The target is a bacterial BrnT family toxin: MAIGFEWDERKRASNERKHGVDLLRAARIFEGEVLEAPDRRRDYGEPRFIAIGLVGDDCFVLVWTPRNGRRRLISAWKGGRDERQIHQDRVSGRNPRDG

The starting antibody Fv, with VH and VL each numbered sequentially: VH: QVQLVQSGAEVKKPGSSVKVSCKASGGTLDRSGVSWVRQAPGQGLEWMGWIYSLIDYINYAQKFQGRVIITADESSNTAYMELNSLKSEDTAVYYCAKADYNEDSTSDSDDGNPLSIWGQGTMVTVSS VL: DIVLTQTPLSLPVSLGDQASISCRSSQSLLDSKGNTYLHWYLQKPGQSPKLLIYKASNRFSGVPDRFSGSGSGTDFTLKISRVEAEDLGVYFCSQTFQVPDPTFGAGTKLELK

The predicted pose of the binder on its target:
């Protein structure tokens, strides 16, 4: 099942200026394996989700919300070593580090 | 700049539990993990565990596995550390700490950053 | 785990002295991109640790020029060119090569003679 994307072009431009990341490039994480969790940072009045995935050699963190059967893209930034490790652990089926 | 403020000192009996809070202000907890580090009197620093609250990813040091519970409440911008089955050797100052992260930065070159933002510490004394 | 060994454990000085503190790692802290994940902290009594030097040689914001760090791989040095009263306390090295769990040296107490 192919789920489409939607976005606000002004937010896309703002995200690239602020974080150096194109929302549409970051959305390509959904072409591969994605770690996803609910966004519980605050009560947004709508469900929001955080996705972590890879596009080539880049790791992206992407915030989105469901809208009319599509993923509405909100923000994205590059992940570092922590996000890559979390993604690798989860998609490989490894438990969190034992210490 | 993010600041971390911890709950006050506690005196506990052996076998009980303690829950220490760590509230962020001037920023959020969401772009880097929060570590918990303790220091027994006159001793060095000992990492206990870490939470990456954006996705509730948690890692515990093996020494504390099964006794420590680390959580975060995103709505109150607060992380918590609970240590159960307290013993006298758990008497220590407990710190929360995090790496600095600038949400407005477009640079991704500063990976592996050290803990630069520390709470003031919470003294937990375990005595009969 | 990566073990950090600090020497000396106690360093008596007079104000105005140079001071040198060593940290040795059980394995290399250098990655394939040339980054070195060793850091230095100062902790004064009753205070939380304060970051001084990150990634071997970079001074953290607000840290005076008299502090310098050097080293690569497994051997690292923190130097203080002219010790001042505010520099007294315990110095720790720490590594972040191992993700997510840093380790710490045992500390070096810089104290007046």
């Amino acid at each position: 099942m192919a789920i489409g994307f939607e976005w606000d072009e002004r937010k896309r431009a703002s995200n690239e200026r602020k974080h150096g990341v194109d929302l549409l490039r970051a959305a390509r994480i959904f072409e591969g394996e994605v770690l996803e969790a609910p966004d519980r940072r605050r009560d947004y009045g709508e469900p929001r989700f955080i996705a972590i995935g890879l596009v080539g050699d880049d790791c992206f963190v992407l915030v989105w919300t469901p809208r009319n059967g599509r993923r509405r893209l909100i923000s994205a930034w590059k992940g570092g070593r922590d996000e890559r490790q979390i993604h690798q652990d989860r998609v490989s089926g490894r438990n969190p580090r034992d210490g | 700049q993010v600041q971390l403020v911890q709950s006050g000192a506690e005196v506990k009996k052996p076998g009980s539990s303690v829950k220490v809070s760590c509230k962020a202000s001037g920023g959020t907890l969401d772009r880097s993990g929060v570590s918990w580090v303790r220091q027994a009197p006159g001793q060095g620093l000992e990492w206990m565990g870490w939470i990456y609250s954006l996705i509730d990813y948690i890692n515990y040091a093996q020494k504390f596995q099964g006794r420590v519970i680390i959580t975060a409440d995103e709505s109150s911008n607060t992380a918590y550390m609970e240590l159960n089955s307290l013993k006298s050797e758990d008497t220590a100052v407990y710190y929360c700490a995090k790496a600095d992260y600038n949400e407005d930065s477009t640079s991704d070159s500063d990976d592996g950053n050290p803990l630069s933002i520390w709470g003031q510490g919470t003294m937990v004394t375990v005595s009969s | 785990d990566i073990v950090l060994t600090q020497t000396p454990l106690s360093l008596p000085v007079s104000l105005g002295d140079q001071a040198s503190i060593s940290c040795r790692s059980s394995q290399s802290l250098l990655d394939s991109k040339g980054n070195t994940y060793l850091h230095w902290y100062l902790q004064k009594p009753g205070q939380s640790p304060k970051l001084l030097i990150y990634k071997a040689s970079n001074r953290f914001s607000g840290v005076p020029d008299r502090f310098s760090g050097s080293g690569s791989g497994t051997d690292f040095t923190l130097k203080i060119s002219r010790v001042e009263a505010e520099d007294l306390g315990v110095y720790f090295c720490s590594q972040t090569f191992q993700v997510p769990d840093p380790t710490f040296g045992a500390g070096t107490k810089l104290e007046l003679k």

Nothing here has been tested at the bench; all structures and effects on binding are a model's predictions.

Trial 1, VH Y57->F in CDR-H2, ranks lower than the starting design, which stays the parent. The tyrosine lies against target I86 and P96 and hydrogen-bonds to D89. Phenylalanine keeps the ring but lacks the hydroxyl, so that bond probably matters, though the variant can't be placed reliably enough to check.

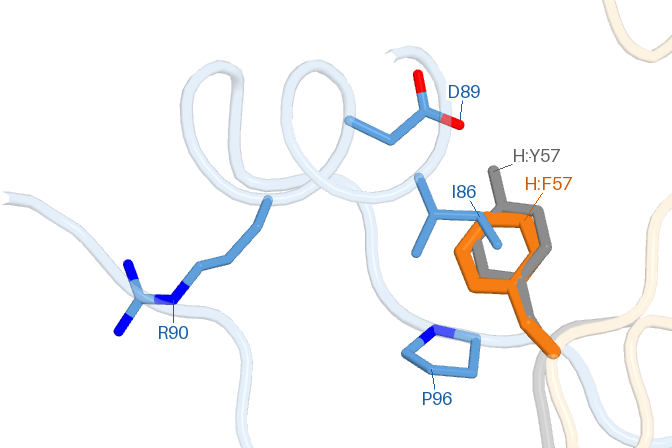
VH Y57->F near target I86, D89 and P96, with the old side chain gray, the new one orange and target residues blue. Only one of the repeated predictions is pictured each time, with dashes for its possible hydrogen bonds; the discussion ignores those that don't recur across predictions.

Trial 2, VL Q98->H in CDR-L3, is predicted to diminish binding. The glutamine has no stable contact to lose and the variant's placement is uncertain, so the contacts offer no explanation.

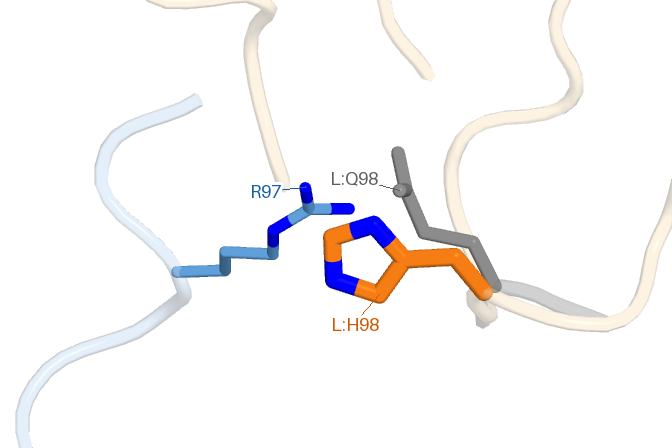
VL Q98->H overlaid on the parent's pose, near target R97.

In trial 3, VH T106->D in CDR-H3 ranks lower. Threonine rests against target H19, and with aspartate no dependable complex emerges. A charge that is costly to strip of water may suit this spot poorly.

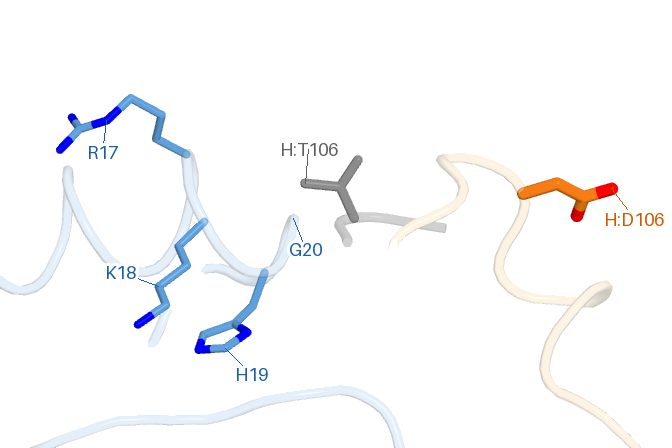
VH T106->D overlaid on the parent's pose, near target K18, H19 and G20.

Trial 4 pairs VH R31->W in CDR-H1 with VL Q98->Y, and ranks lower. The arginine leans on target W77, while the glutamine has no regular partner. The added aromatic bulk may not fit, but the new arrangement is unclear and neither swap can take the blame alone.

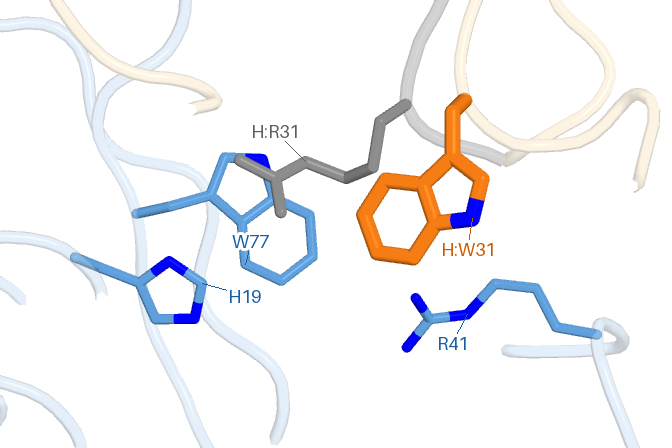
VH R31->W near target H19, R41 and W77.

Trial 5 makes two CDR-H2 swaps, VH I55->V and VH I58->P, and is predicted to boost binding. VH I55 touches target A37, I50 and I86; the shorter valine sits among L35, A37, I50 and I52, a nonpolar patch suited to an aliphatic side chain. VH I58 only grazes target P96, whereas proline settles against both P96 and R97. Either change in fit could be responsible, and both swaps go into the parent.

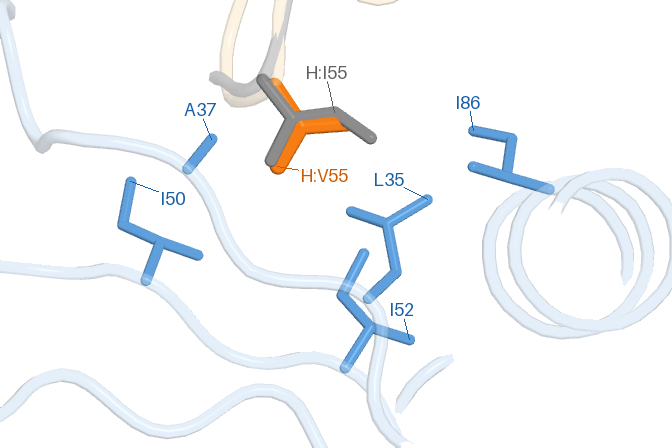
VH I55->V among target L35, A37, I50, I52 and I86.

Trial 6 combines VH S107->T and VH S109->P in CDR-H3 with VL T96->D in CDR-L3, and ranks higher. VH 107 has no lasting contact either way. VH 109 goes from none to brushing target K78 through R81. VL 96 keeps its backbone hydrogen bond to target R81 and adds a salt bridge to it.

Meanwhile VH D111 lets go of target G80 and R81, and VL K33 comes near the like-charged target R84. The charge pair or a stiffer loop might outweigh those costs, but this trial can't separate them. All three swaps carry forward.

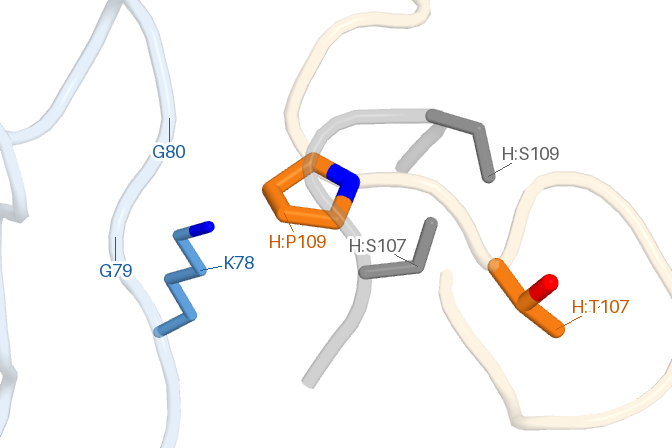
VH S109->P and S107->T near target K78, G79 and G80, with the earlier binder overlaid on the new pose.

Trial 7, VH Y57->Q, ranks far lower. Glutamine can form hydrogen bonds, but has no ring to lay against target I86, D89 and P96, and the model finds no convincing placement. Taken with the phenylalanine result, this suggests the site needs both ring and hydroxyl.

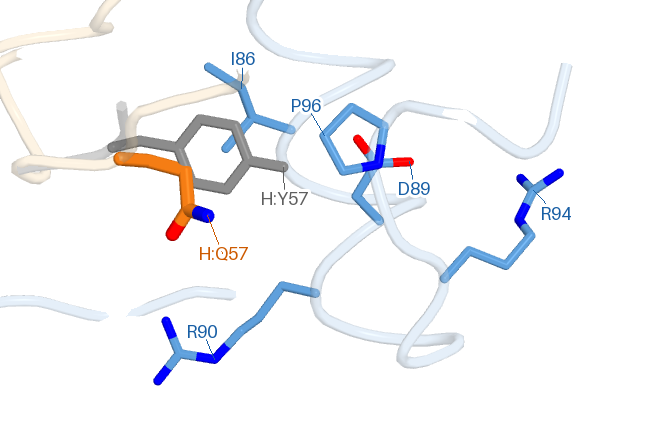
VH Y57->Q near target I86, D89, R94 and P96.

With trial 8, VL P100->T in CDR-L3, the design ranks higher and becomes the parent. Proline makes no consistent contact, and threonine just reaches target Q85. More happens around target D82, which gains hydrogen bonds from the VH G33 backbone and VH N113, plus contact with VH Y52. Removing the proline may let the neighboring loops seat better.

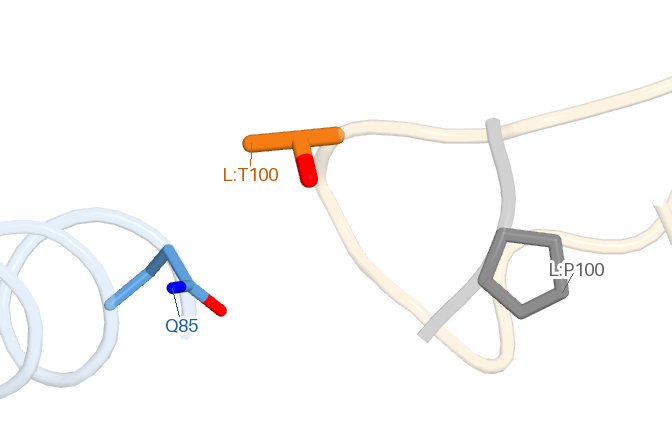
VL P100->T near target Q85, with the earlier binder overlaid on the new pose.

Trial 9, VH P109->F, is predicted to diminish binding. In the current parent, the proline's backbone hydrogen-bonds to that of target R81; phenylalanine instead rests on target G80. This glycine-rich stretch seems to favor a compact, rigid neighbor over a large ring.

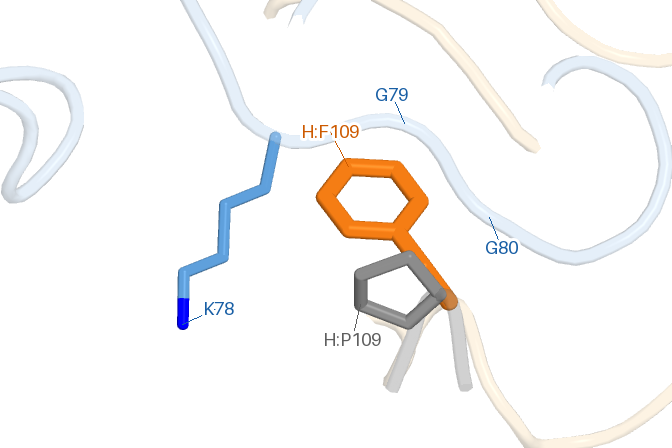
VH P109->F beside target K78, G79 and G80.

Trial 10, VH G112->N in CDR-H3, ranks higher and is kept. Glycine skims target R81 and asparagine has no persistent contact, so the effect is probably one of loop shape. VH P109 now lies against target K78 and G79, and VH E103 trades contact with target K18 for a backbone hydrogen bond to H19. VH N113 loses its bond to target D82.

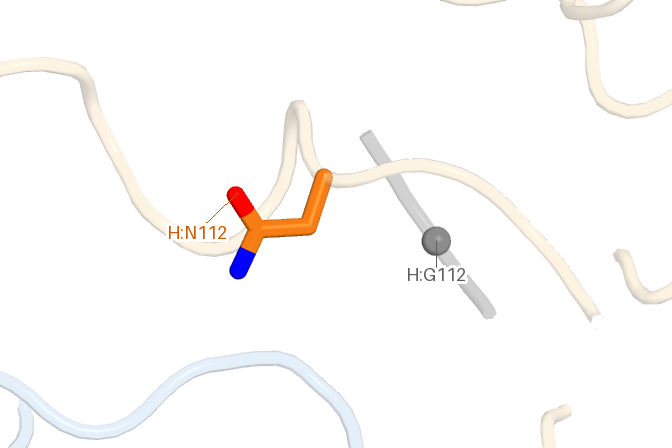
VH G112->N, with the earlier binder overlaid on the new pose and no target residue close enough to draw.

Trial 11 joins VH Y52->D in CDR-H2 with VH P109->T, and is predicted to diminish binding sharply. The tyrosine touches target D82, E83 and I86 and hydrogen-bonds to E83, while the proline follows target K78 through G80. No trustworthy complex results. Putting a carboxylate beside two acidic residues is a plausible cause, though losing the proline may contribute.

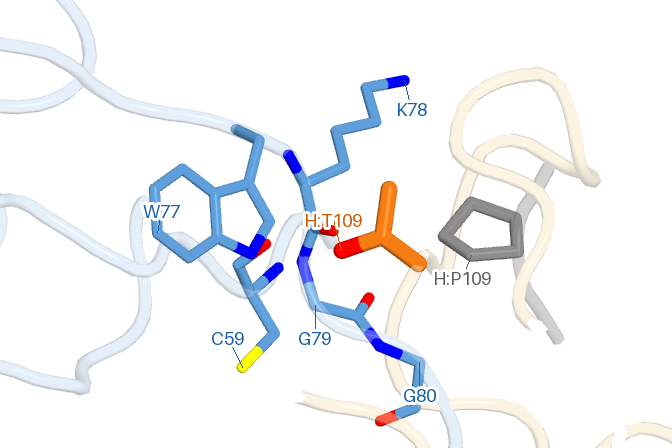
VH P109->T overlaid on the parent's pose, near target W77, K78, G79 and G80.

Trial 12, VH A99->G in CDR-H3, ranks about level with the parent. Neither residue engages the target steadily, and the methyl group appears dispensable. Alanine stays.

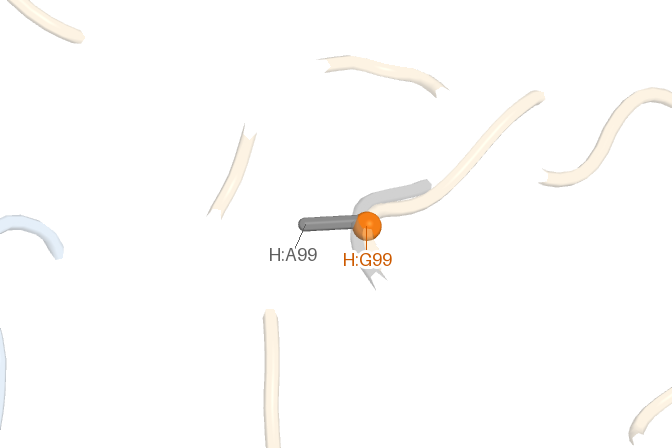
VH A99->G, with no target residue close enough to draw.

In trial 13, VL Y37->F in CDR-L1 leaves predicted binding essentially unchanged. Both rings lie against target R81, so the hydroxyl seems to add little here, unlike at VH 57. The parent keeps tyrosine.

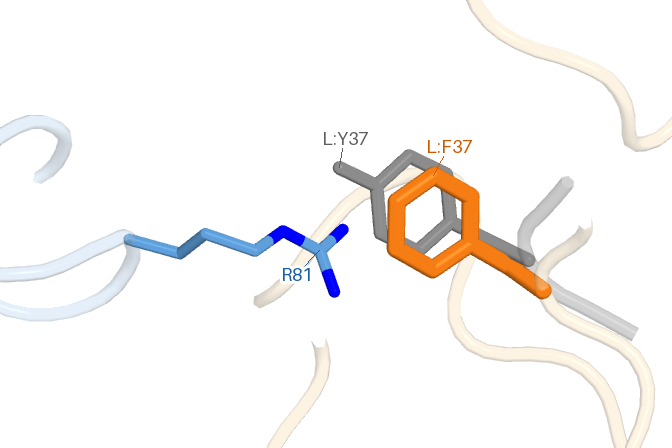
VL Y37->F beside target R81.

Trial 14, VH Y52->W, ranks far lower. Tryptophan still touches target E83 and I86 and reaches I52, but loses the D82 contact and the hydrogen bond to E83. The binder also shifts: VH G33, L54 and E103 lose their links to target D82, W77 and H19 respectively, while VL F97 and V99 gain backbone hydrogen bonds to target Q85. The larger ring probably can't fit without unseating its neighbors.

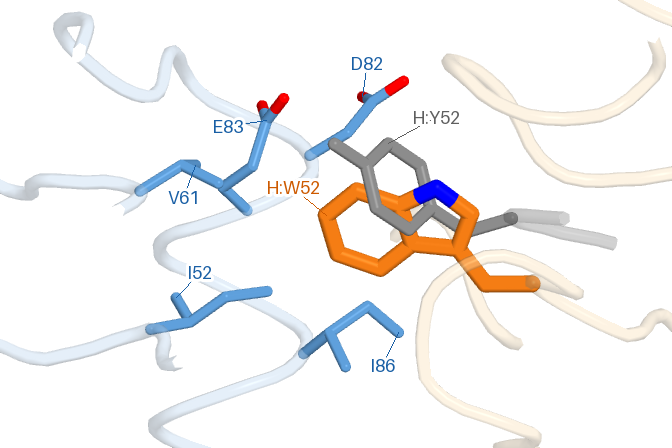
VH Y52->W among target I52, D82, E83 and I86.

Trial 15, VL D96->Q, ranks about the same, so aspartate remains. The salt bridge to target R81 goes, the backbone hydrogen bond survives, and VH N113 picks up contact with that arginine. The charge therefore looks optional in this parent, a reason not to credit it for trial 6.

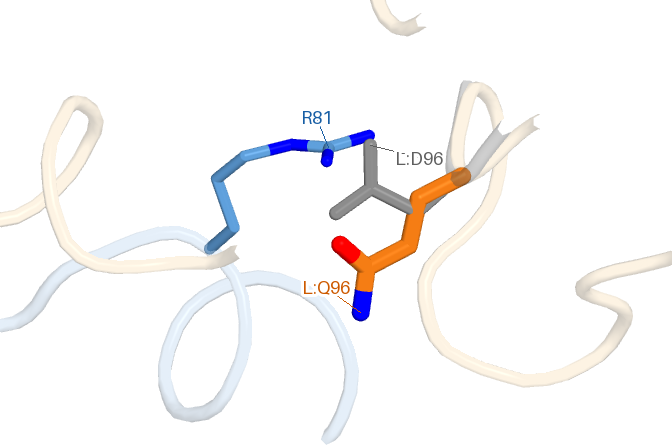
VL D96->Q beside target R81.

Trial 16 brings VH L54->F in CDR-H2 together with VL F97->N in CDR-L3, and ranks far lower. The leucine nestles among target R41, I50 and W77, and VL F97 bonds to target R81 through its backbone. Crowding at the first site or a changed loop at the second could explain it, but the modelled complex is too uncertain to say.

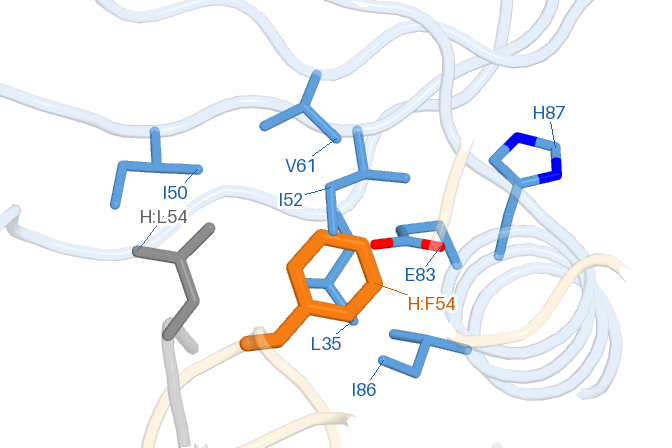
VH L54->F overlaid on the parent's pose, near target I50, I52, V61 and I86.

Trial 17, VH G33->P in CDR-H1, is predicted to boost binding and joins the parent. Glycine's backbone hydrogen bond to target D82 gives way to proline resting against that residue. VH Y52 also loses touch with D82, and VH D110 loses a salt bridge to target R84. These losses don't explain a gain; a more rigid loop may make up for them.

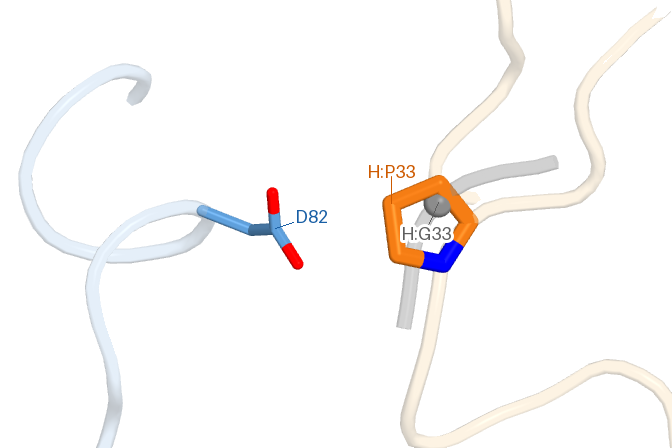
VH G33->P beside target D82.

Trial 18, VH V55->M, leaves the ranking about where it is, and valine stays. Both residues contact target L35, A37, I50 and I52. Methionine adds target E36 but gives up I86, which valine reaches in this parent, and VH Y57 loses contact with target L35. The patch apparently accepts more than one nonpolar shape without rewarding extra length.

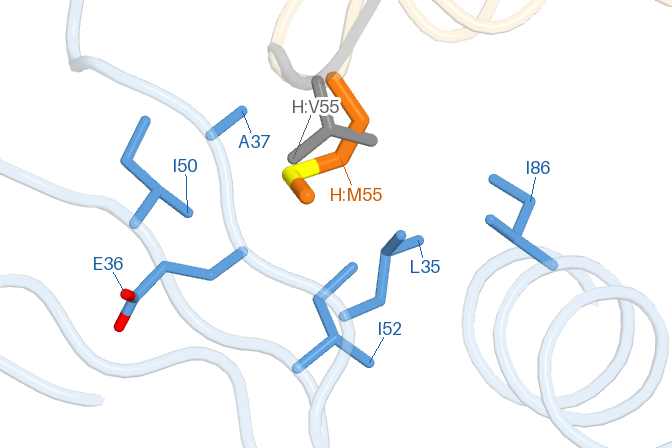
VH V55->M among target L35, E36, A37, I50, I52 and I86.

The best design overall comes from trial 17 and ranks far higher than the start, with a confidently predicted interface. It carries VH G33->P, I55->V, I58->P, S107->T, S109->P and G112->N, plus VL T96->D and P100->T.

Its sequence is: VH: QVQLVQSGAEVKKPGSSVKVSCKASGGTLDRSPVSWVRQAPGQGLEWMGWIYSLVDYPNYAQKFQGRVIITADESSNTAYMELNSLKSEDTAVYYCAKADYNEDSTTDPDDNNPLSIWGQGTMVTVSS VL: DIVLTQTPLSLPVSLGDQASISCRSSQSLLDSKGNTYLHWYLQKPGQSPKLLIYKASNRFSGVPDRFSGSGSGTDFTLKISRVEAEDLGVYFCSQDFQVTDPTFGAGTKLELK

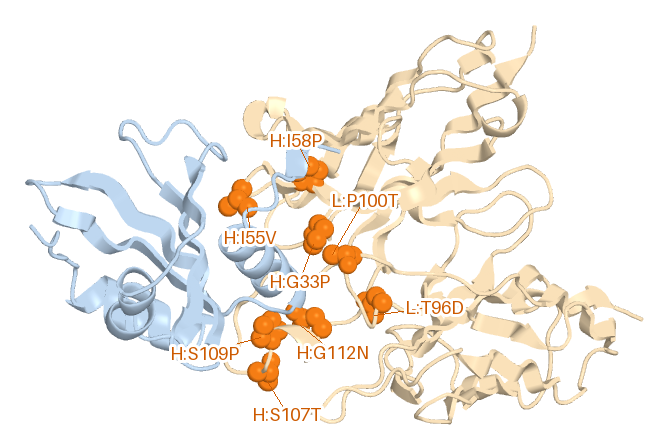
The final complex, with the target pale blue, the binder pale orange and side chains that differ from the start as orange spheres.

Against this target, the predictions favor an interface built around CDR-H2. They want tyrosine at VH 52 and VH 57, where the rings meet target I86 and hydrogen bonds reach E83 and D89. Alongside, they favor modest nonpolar side chains: VH L54 at target I50 and W77, valine or methionine at VH 55 on the patch around target L35 and I52, and VH P58 at target P96 and R97. Salt bridges from VH D30 to target R41 and VH D56 to target R97 flank this core, though no swap tests them.

Around target K78 through Q85, shape appears to count for more than added charge. The favored residues are proline at VH 33 and VH 109, asparagine at VH 112 and threonine at VL 100. Target R81 is held by an aromatic ring at VL 37 and backbone hydrogen bonds from VL 96 and VL 97.

The predictions argue against replacing either CDR-H2 tyrosine, putting a large ring at VH 109 or an acid at VH 106, and placing histidine at VL 98. Aromatics at VH 31 and VH 54 are also suspect, although each appears only alongside another swap.